Scientist: The target is XkdN-like protein from Bacillales, possibly just one domain of it.

Target sequence: MSKRLTVTDLLKEKEKYVMKDNVTEELYIERLDATITIQKPSRSLVLEAHGIEEEGGSDIFLIYNSVTEPNLKDAELQKAFDCKEPTDIVEKVFSPGEIVTIAQYGLSLAGYSDSVKRVKDLKN

Starting minibinder: MEEYKEQLEELLKKYFGEVDELEERIRALRRNMKNFPESDRRALEDLARESSEAIERYKRGEMTESDYLGLLSMISFLFLIRRRLRRQ

Co-folded model of the target and the binder:
């Protein structure tokens, strides 16, 4: 049984329903025995990533722009890993399985999962 | 969800021809799981299992948005391992 969200609901429990802009999460990477920090990707970032046609490029781009710690844009890091393009760092630091998993988690933070459905689809 | 459906169908047509080819690639992945780094295996086993289930739903026309995202993730993985092999 679905609930109709009302103005009263929002006013009574404002903190529960307020969308947070700077959502971050720490992810443990077992191979590295360390954590990384990913921030919630913006809608525009997700849409831009979907426009990348290079094989595997969408997830790489999303990670490059969503991971805030470590700073993947650091010039010394880029030079140390011999990056020819800024996003090269992603495949040099993370394995293919890690890349897919991190990107999938980032999309979950942004709400690009089964979190929103049409009401008619629920009745079926 | 329509965006993910169109993306999946474009990738299937361009790179696999049809969904049965993707399904066979997933089966091959599962048979060769030991060839991947241990750090990847748990996530890949889950992804491969969920992808096989999603393909069954695809054939019945019963895909959820999560199913589309899962299959797109599987395809991305297959692309990423190919990129890695070509760079070595």
């Amino acid at each position: 049984m679905s609930k109709r969200l009302t103005v009263t609901d929002l006013l009574k429990e404002k903190e529960k329903y307020v969308m947070k802009d700077n959502v971050t999460e720490e992810l443990y990477i077992e191979r590295l025995d360390a954590t990384i920090t990913i921030q919630k990707p913006s809608r525009s970032l997700v849409l831009e990533a979907h426009g990348i046609e290079e094989e595997g490029g969408s997830d790489i781009f999303l990670i490059y722009n969503s991971v805030t710690e470590p700073n993947l844009k650091d010039a010394e890091l880029q030079k140390a890993f011999d990056c020819k393009e800024p996003t090269d760092i992603v495949e040099k630091v993370f394995s293919p399985g890690e890349i897919v998993t991190i990107a999938q988690y980032g999309l979950s933070l942004a709400g690009y999962s089964d979190s929103v459905k049409r009401v008619k689809d629920l009745k079926n | 969800m329509e965006e993910y459906k169109e993306q999946l169908e474009e990738l299937l047509k361009k790179y696999f021809g049809e969904v049965d080819e993707l399904e066979e690639r997933i089966r091959a992945l599962r048979r060769n799981m030991k060839n991947f780094p241990e750090s990847d295996r748990r996530a890949l086993e889950d992804l491969a299992r969920e992808s096989s289930e999603a393909i069954e739903r695809y054939k019945r026309g019963e895909m959820t948005e999560s199913d589309y995202l899962g299959l797109l993730s599987m395809i991305s993985f297959l692309f990423l391992i190919r990129r890695r092999l070509r760079r070595q």

Colleague: All structures and binding effects here are model predictions, so experiments might show something different.

Scientist: Would the binder variant Ser39→Glu/Leu69→Phe be a stronger or a weaker candidate?

Colleague: Stronger, by prediction, so it becomes the template, the design that further swaps build on. Glu39 rests against the target's Arg31 as serine does, but adds a complementary charge. Leu69 only grazes the target's Leu107, Tyr112 and Ser113, whereas the larger phenylalanine settles against Gln104 and Leu107. Either swap could be responsible.

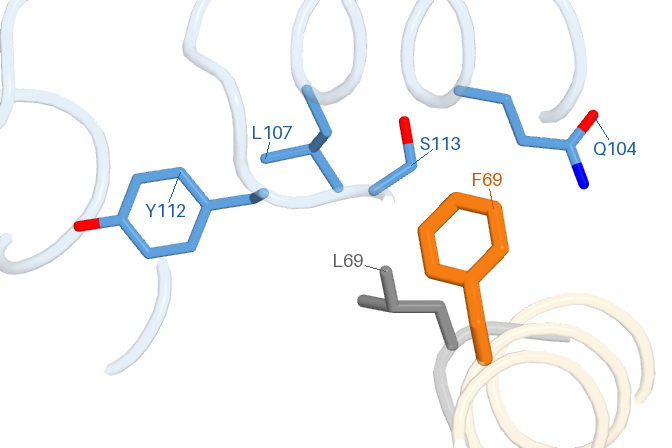
Leu69→Phe near Gln104, Leu107, Tyr112 and Ser113, with the old side chain gray, the new one orange and target residues blue. Here and below, any dashes link polar atoms that lie close in one sampled model; a bond that most other predictions lack is treated as absent in the text.

Scientist: In which direction does Glu39→Asp/Leu80→Thr/Ile81→Phe push binding?

Colleague: Sharply downward in the model, which finds no reliable bound arrangement. In the template, Leu80 nestles among the target's Gly56, Ile60, Pro96 and Ile99, and Ile81 leans on Pro96. Threonine may underfill that hydrophobic patch, phenylalanine may crowd it, and aspartate has less reach toward Arg31. These effects can't be separated.

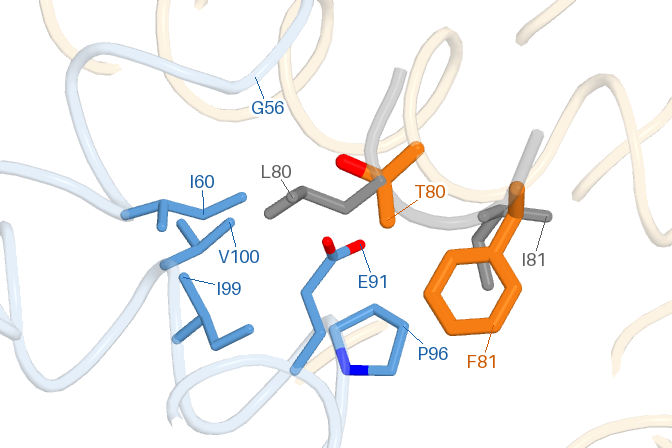
Leu80→Thr/Ile81→Phe, overlaid on the template's pose near target Gly56, Ile60, Pro96 and Ile99.

Scientist: Is Arg83→Glu an upgrade?

Colleague: No, a severe predicted downgrade, with no dependable pose. Arg83, on the binder's fourth helix, forms salt bridges with the target's Glu54 and Glu91 and hydrogen-bonds to the backbone of Glu55. Glutamate presumably turns that attraction into repulsion.

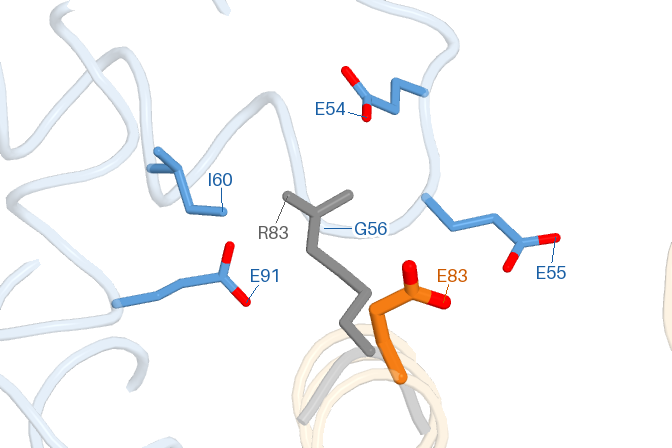
Arg83→Glu, overlaid on the template's pose near target Glu54, Glu55 and Glu91.

Scientist: Up, down or flat after Tyr4→Glu/Phe77→Leu/Leu80→Tyr?

Colleague: Predicted binding is far down, and the docking becomes uncertain. Tyr4 only brushes the target, but Phe77 covers its Pro96, Gly97 and Val100, beside the patch Leu80 fills. Leucine at 77 offers less surface, and tyrosine at 80 may be too bulky, though no swap is isolated.

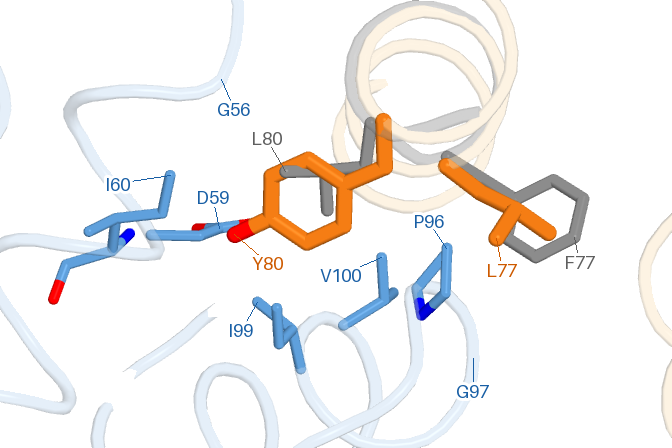
Phe77→Leu/Leu80→Tyr, overlaid on the template's pose near target Ile60, Pro96, Ile99 and Val100.

Scientist: Is Phe79→Leu favourable or unfavourable?

Colleague: Strongly unfavourable, as modelled. Phe79, also on the fourth helix, lies against Glu55 in a target loop, and with leucine no convincing complex emerges. Hydrophobicity alone seems insufficient, so the flat ring may matter.

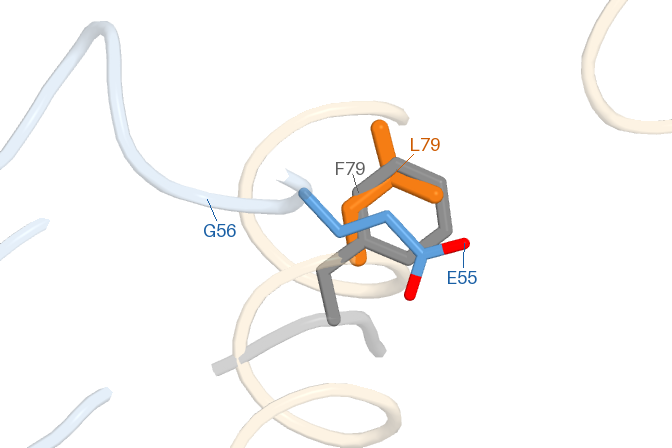
Phe79→Leu beside target Glu55 and Gly56.

Scientist: Does Phe79→Arg retain, exceed or fall short of the template's binding?

Colleague: It is predicted to fall far short. Arginine could in principle pair with the target's Glu55, yet exchanging the ring's packing for that charge leaves no trustworthy pose.

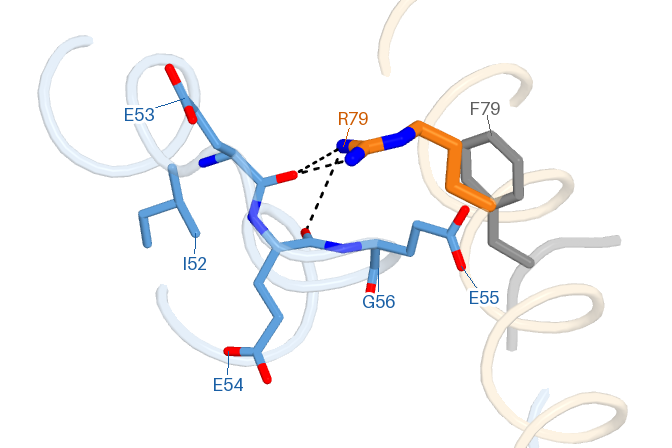
Phe79→Arg beside the target stretch from Ile52 to Gly56.

Scientist: Would Leu47→Phe/Arg83→Glu make a stronger or a weaker candidate?

Colleague: Much weaker, the prediction suggests, again without a settled pose. Leu47, on the third helix, only skims the target's Val100 and Gln104. Reversing the charge at 83 is already very damaging alone, so this says little about phenylalanine at 47.

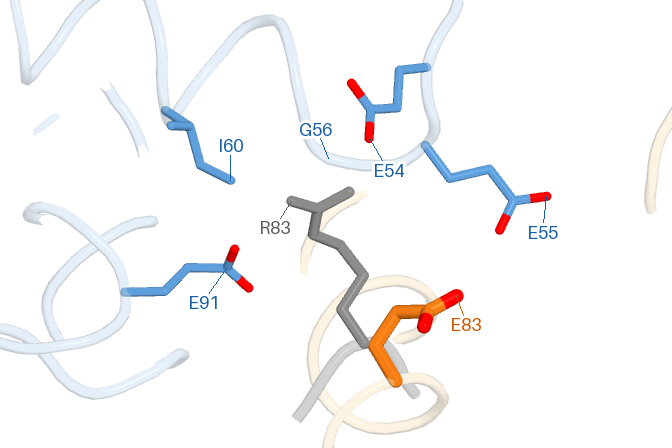
Arg83→Glu, overlaid on the template's pose among target Glu54, Glu55, Ile60 and Glu91.

Scientist: Which way does Phe79→Lys push binding?

Colleague: Steeply downward in the prediction, with the binder's placement unresolved. Like arginine, lysine is flexible and positive, and apparently cannot replace a ring lying against the target's Glu55.

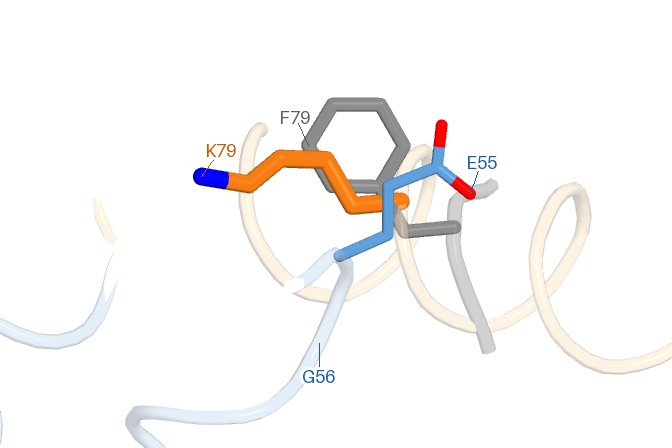
Phe79→Lys next to target Glu55 and Gly56.

Scientist: Is Asp46→Asn an upgrade?

Colleague: Yes, a predicted upgrade, and it becomes the template. Neither residue at this third-helix position touches the target consistently, although the binder's Arg87 now packs against the target's Glu91. Shedding a negative charge may suit an acidic partner, but the contacts offer no direct explanation.

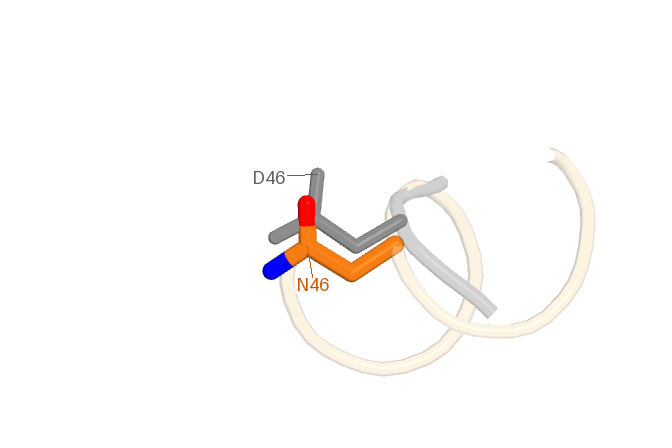
Asp46→Asn, with no target residue close enough to be drawn.

Scientist: Up, down or flat for Phe79→Gly?

Colleague: Far down, as computed. In this template the ring covers the target's Glu55 and Gly56, while glycine scarcely reaches Glu55. The binder's Tyr15 and Arg84 gain hydrogen bonds to the target backbone, but Arg87 loses its packing on Glu91. Removing the ring probably costs too much, and glycine may also loosen the helix.

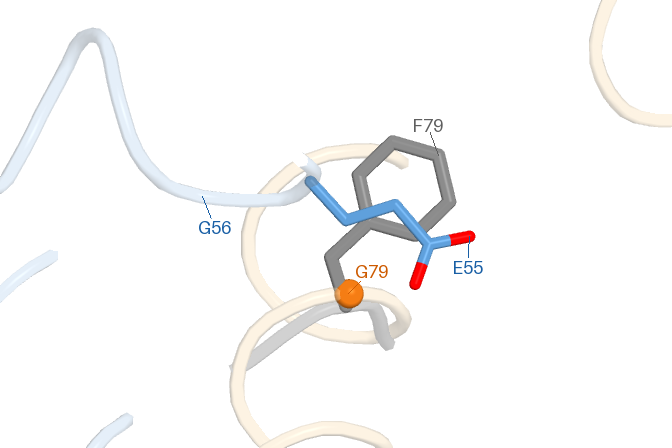
Phe79→Gly alongside target Glu55 and Gly56.

Scientist: Is Tyr15→Lys/Glu38→Pro/Glu50→Arg favourable or unfavourable?

Colleague: Favourable in the model, and all three swaps enter the template. On the first helix, Tyr15 packs against the target's Glu55, whereas lysine forms a salt bridge with it. Position 38 makes no lasting contact either way, and Arg50 just reaches the target's Gln104. Elsewhere, the binder's Lys14 pairs with Glu53 and Arg84 bonds to the Glu91 backbone, though Phe79 loses touch with Gly56. A more positive binder plausibly suits this acidic surface, but the credit can't be divided.

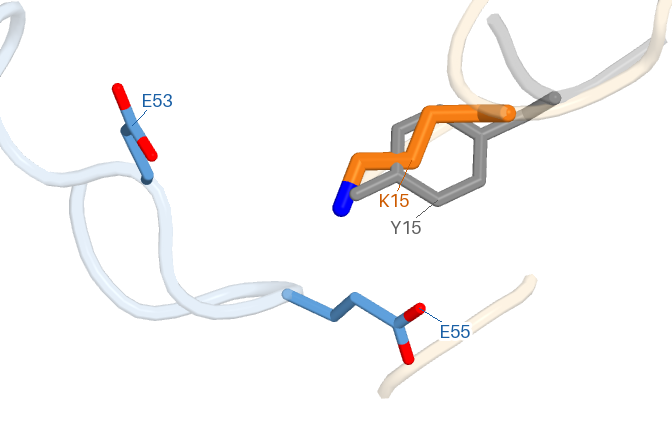
Tyr15→Lys near target Glu53 and Glu55.

Scientist: Does Lys14→Met/Phe77→Leu/Arg83→Lys retain, exceed or fall short of the template's binding?

Colleague: It falls far short in the prediction, with no credible pose. Methionine cannot keep Lys14's salt bridge to the target's Glu53, and leucine removes the ring over Pro96, Gly97 and Val100. Lysine preserves the charge at 83 but may not hold both Glu91 and the Glu55 backbone as arginine does. Any of these could contribute.

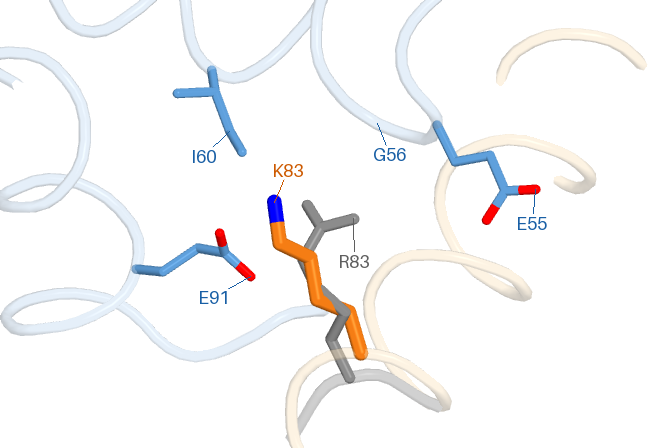
Arg83→Lys, overlaid on the template's pose near target Glu55 and Glu91.

Scientist: Is Arg42→Ala/Leu47→Ile/Phe69→Tyr a stronger or a weaker candidate?

Colleague: It is expected to be much weaker. Alanine loses Arg42's salt bridge to the target's Glu30, and the binder's Glu39 loses the one it makes with Arg31 in the template. Position 47 still meets the target's Val100, and the ring at 69, by now against His50, keeps that contact. The lost charge pairs are a plausible cause, though not an isolated one.

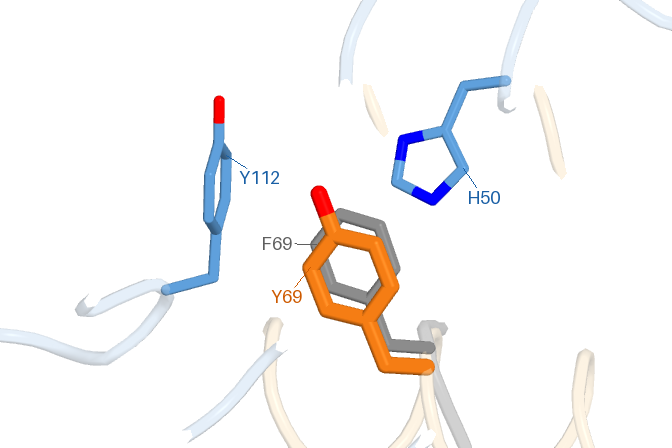
Phe69→Tyr beside target His50 and Tyr112.

Scientist: In which direction does Lys15→Ser/Asp40→Trp/Arg83→Glu move binding?

Colleague: Far downward, by prediction, and no pose is convincing. Serine gives up the salt bridge to the target's Glu55. Bulky tryptophan cannot mimic Asp40's hydrogen bonds to Ser95 and the Gly97 backbone. Still, the charge reversal at 83 could account for the drop by itself.

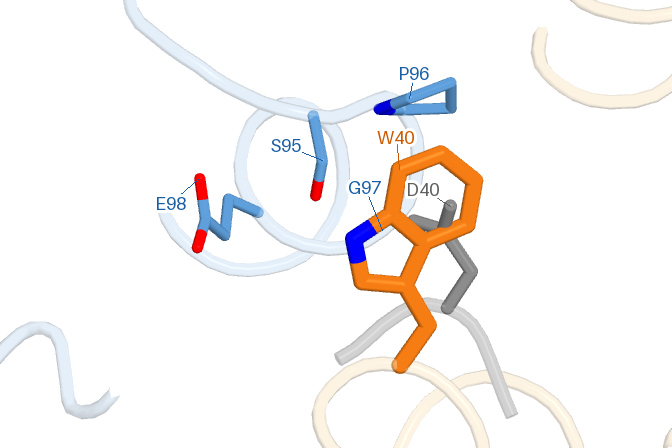
Asp40→Trp, overlaid on the template's pose near target Ser95, Pro96, Gly97 and Glu98.

Scientist: Is Asp40→Arg/Arg84→Ser an upgrade?

Colleague: No, a large modelled downgrade that leaves the docking in doubt. Asp40 accepts hydrogen bonds at the start of a target helix, a role arginine is ill suited to, even with the target's Glu98 nearby. Arg84 bonds to the backbone of Glu91 and Phe94 and rests on Pro96, a span serine probably cannot cover. Either loss may matter.

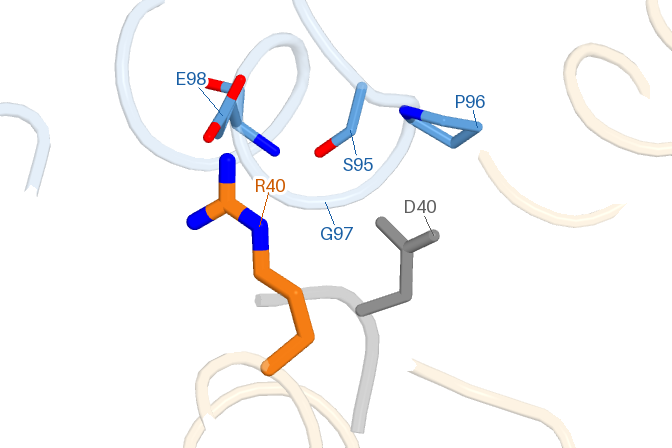
Asp40→Arg, overlaid on the template's pose beside target Ser95, Gly97 and Glu98.

Scientist: Up, down or flat with Phe69→Asn/Phe79→Tyr/Ile81→Val?

Colleague: Down, in the model. Asn69 loses the packing on the target's His50, and the binder's Glu39 again parts from Arg31. Val81 still touches Pro96, while Tyr79 stays on Glu55 and adds a hydrogen bond to Glu54. The drop is milder than with any other replacement at 79, which hints that an aromatic ring is what counts there.

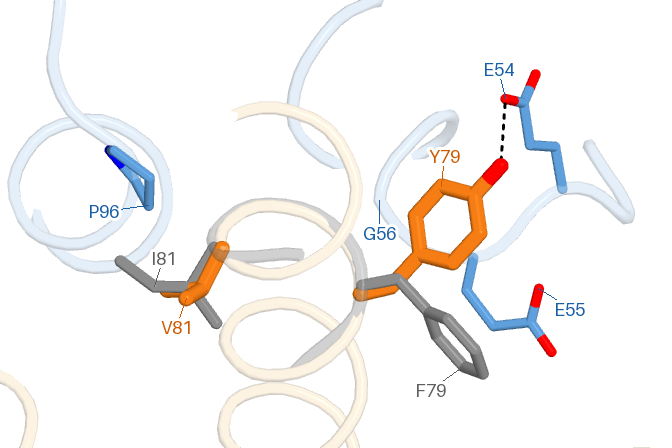
Phe79→Tyr/Ile81→Val near target Glu54, Glu55, Gly56 and Pro96.

Scientist: Is Gly70→Gln favourable or unfavourable?

Colleague: Favourable, as predicted, and it is kept. Glycine makes no steady contact, whereas glutamine reaches from the fourth helix to hydrogen-bond with the target's Gln104. The neighbouring Phe69 also gains packing on the target's Tyr112. Replacing glycine may stiffen the helix too.

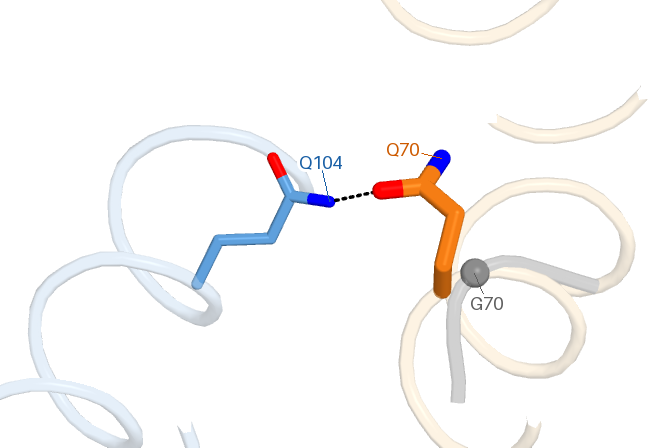
Gly70→Gln beside target Gln104.

Scientist: Which design comes out best overall?

Colleague: That last variant, which carries Tyr15→Lys/Glu38→Pro/Ser39→Glu/Asp46→Asn/Glu50→Arg/Leu69→Phe/Gly70→Gln. It is predicted to bind far better than the starting design, with a confidently modelled interface.

Final sequence: MEEYKEQLEELLKKKFGEVDELEERIRALRRNMKNFPPEDRRALENLARRSSEAIERYKRGEMTESDYFQLLSMISFLFLIRRRLRRQ

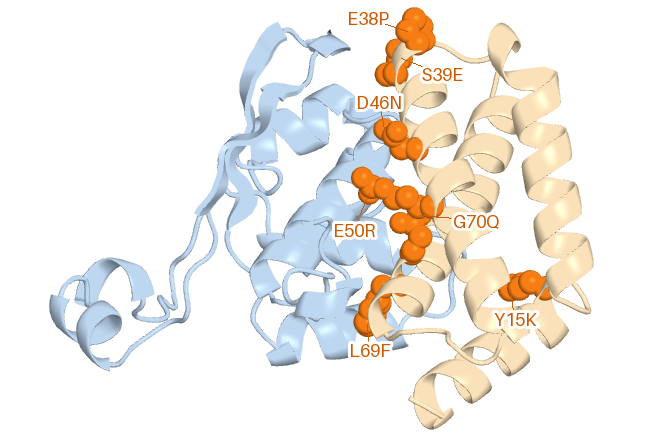
The final complex, with the target pale blue, the binder pale orange and side chains that differ from the start as orange spheres.

Scientist: So what does this target want from a binder?

Colleague: The predictions favour a fourth helix that lays Phe77, Leu80 and Ile81 over the target's hydrophobic patch around Pro96, with aromatic rings at 79 against Glu55 and at 69 against His50 and Tyr112. Arg83 and Lys15 supply positive charge for the target's Glu91 and Glu55, while Arg84 grips the backbone nearby. Acidic residues suit binder positions 39, facing Arg31, and 40, facing Ser95 and Gly97. Glutamine at 70 provides a hydrogen-bonding partner for the target's Gln104.

The clearest things to avoid are a negative charge at 83 and a non-aromatic residue at 79. Resizing 77, 80 or 81, or replacing Asp40, Arg42 or Arg84, also looks risky, though that evidence comes only from combined swaps.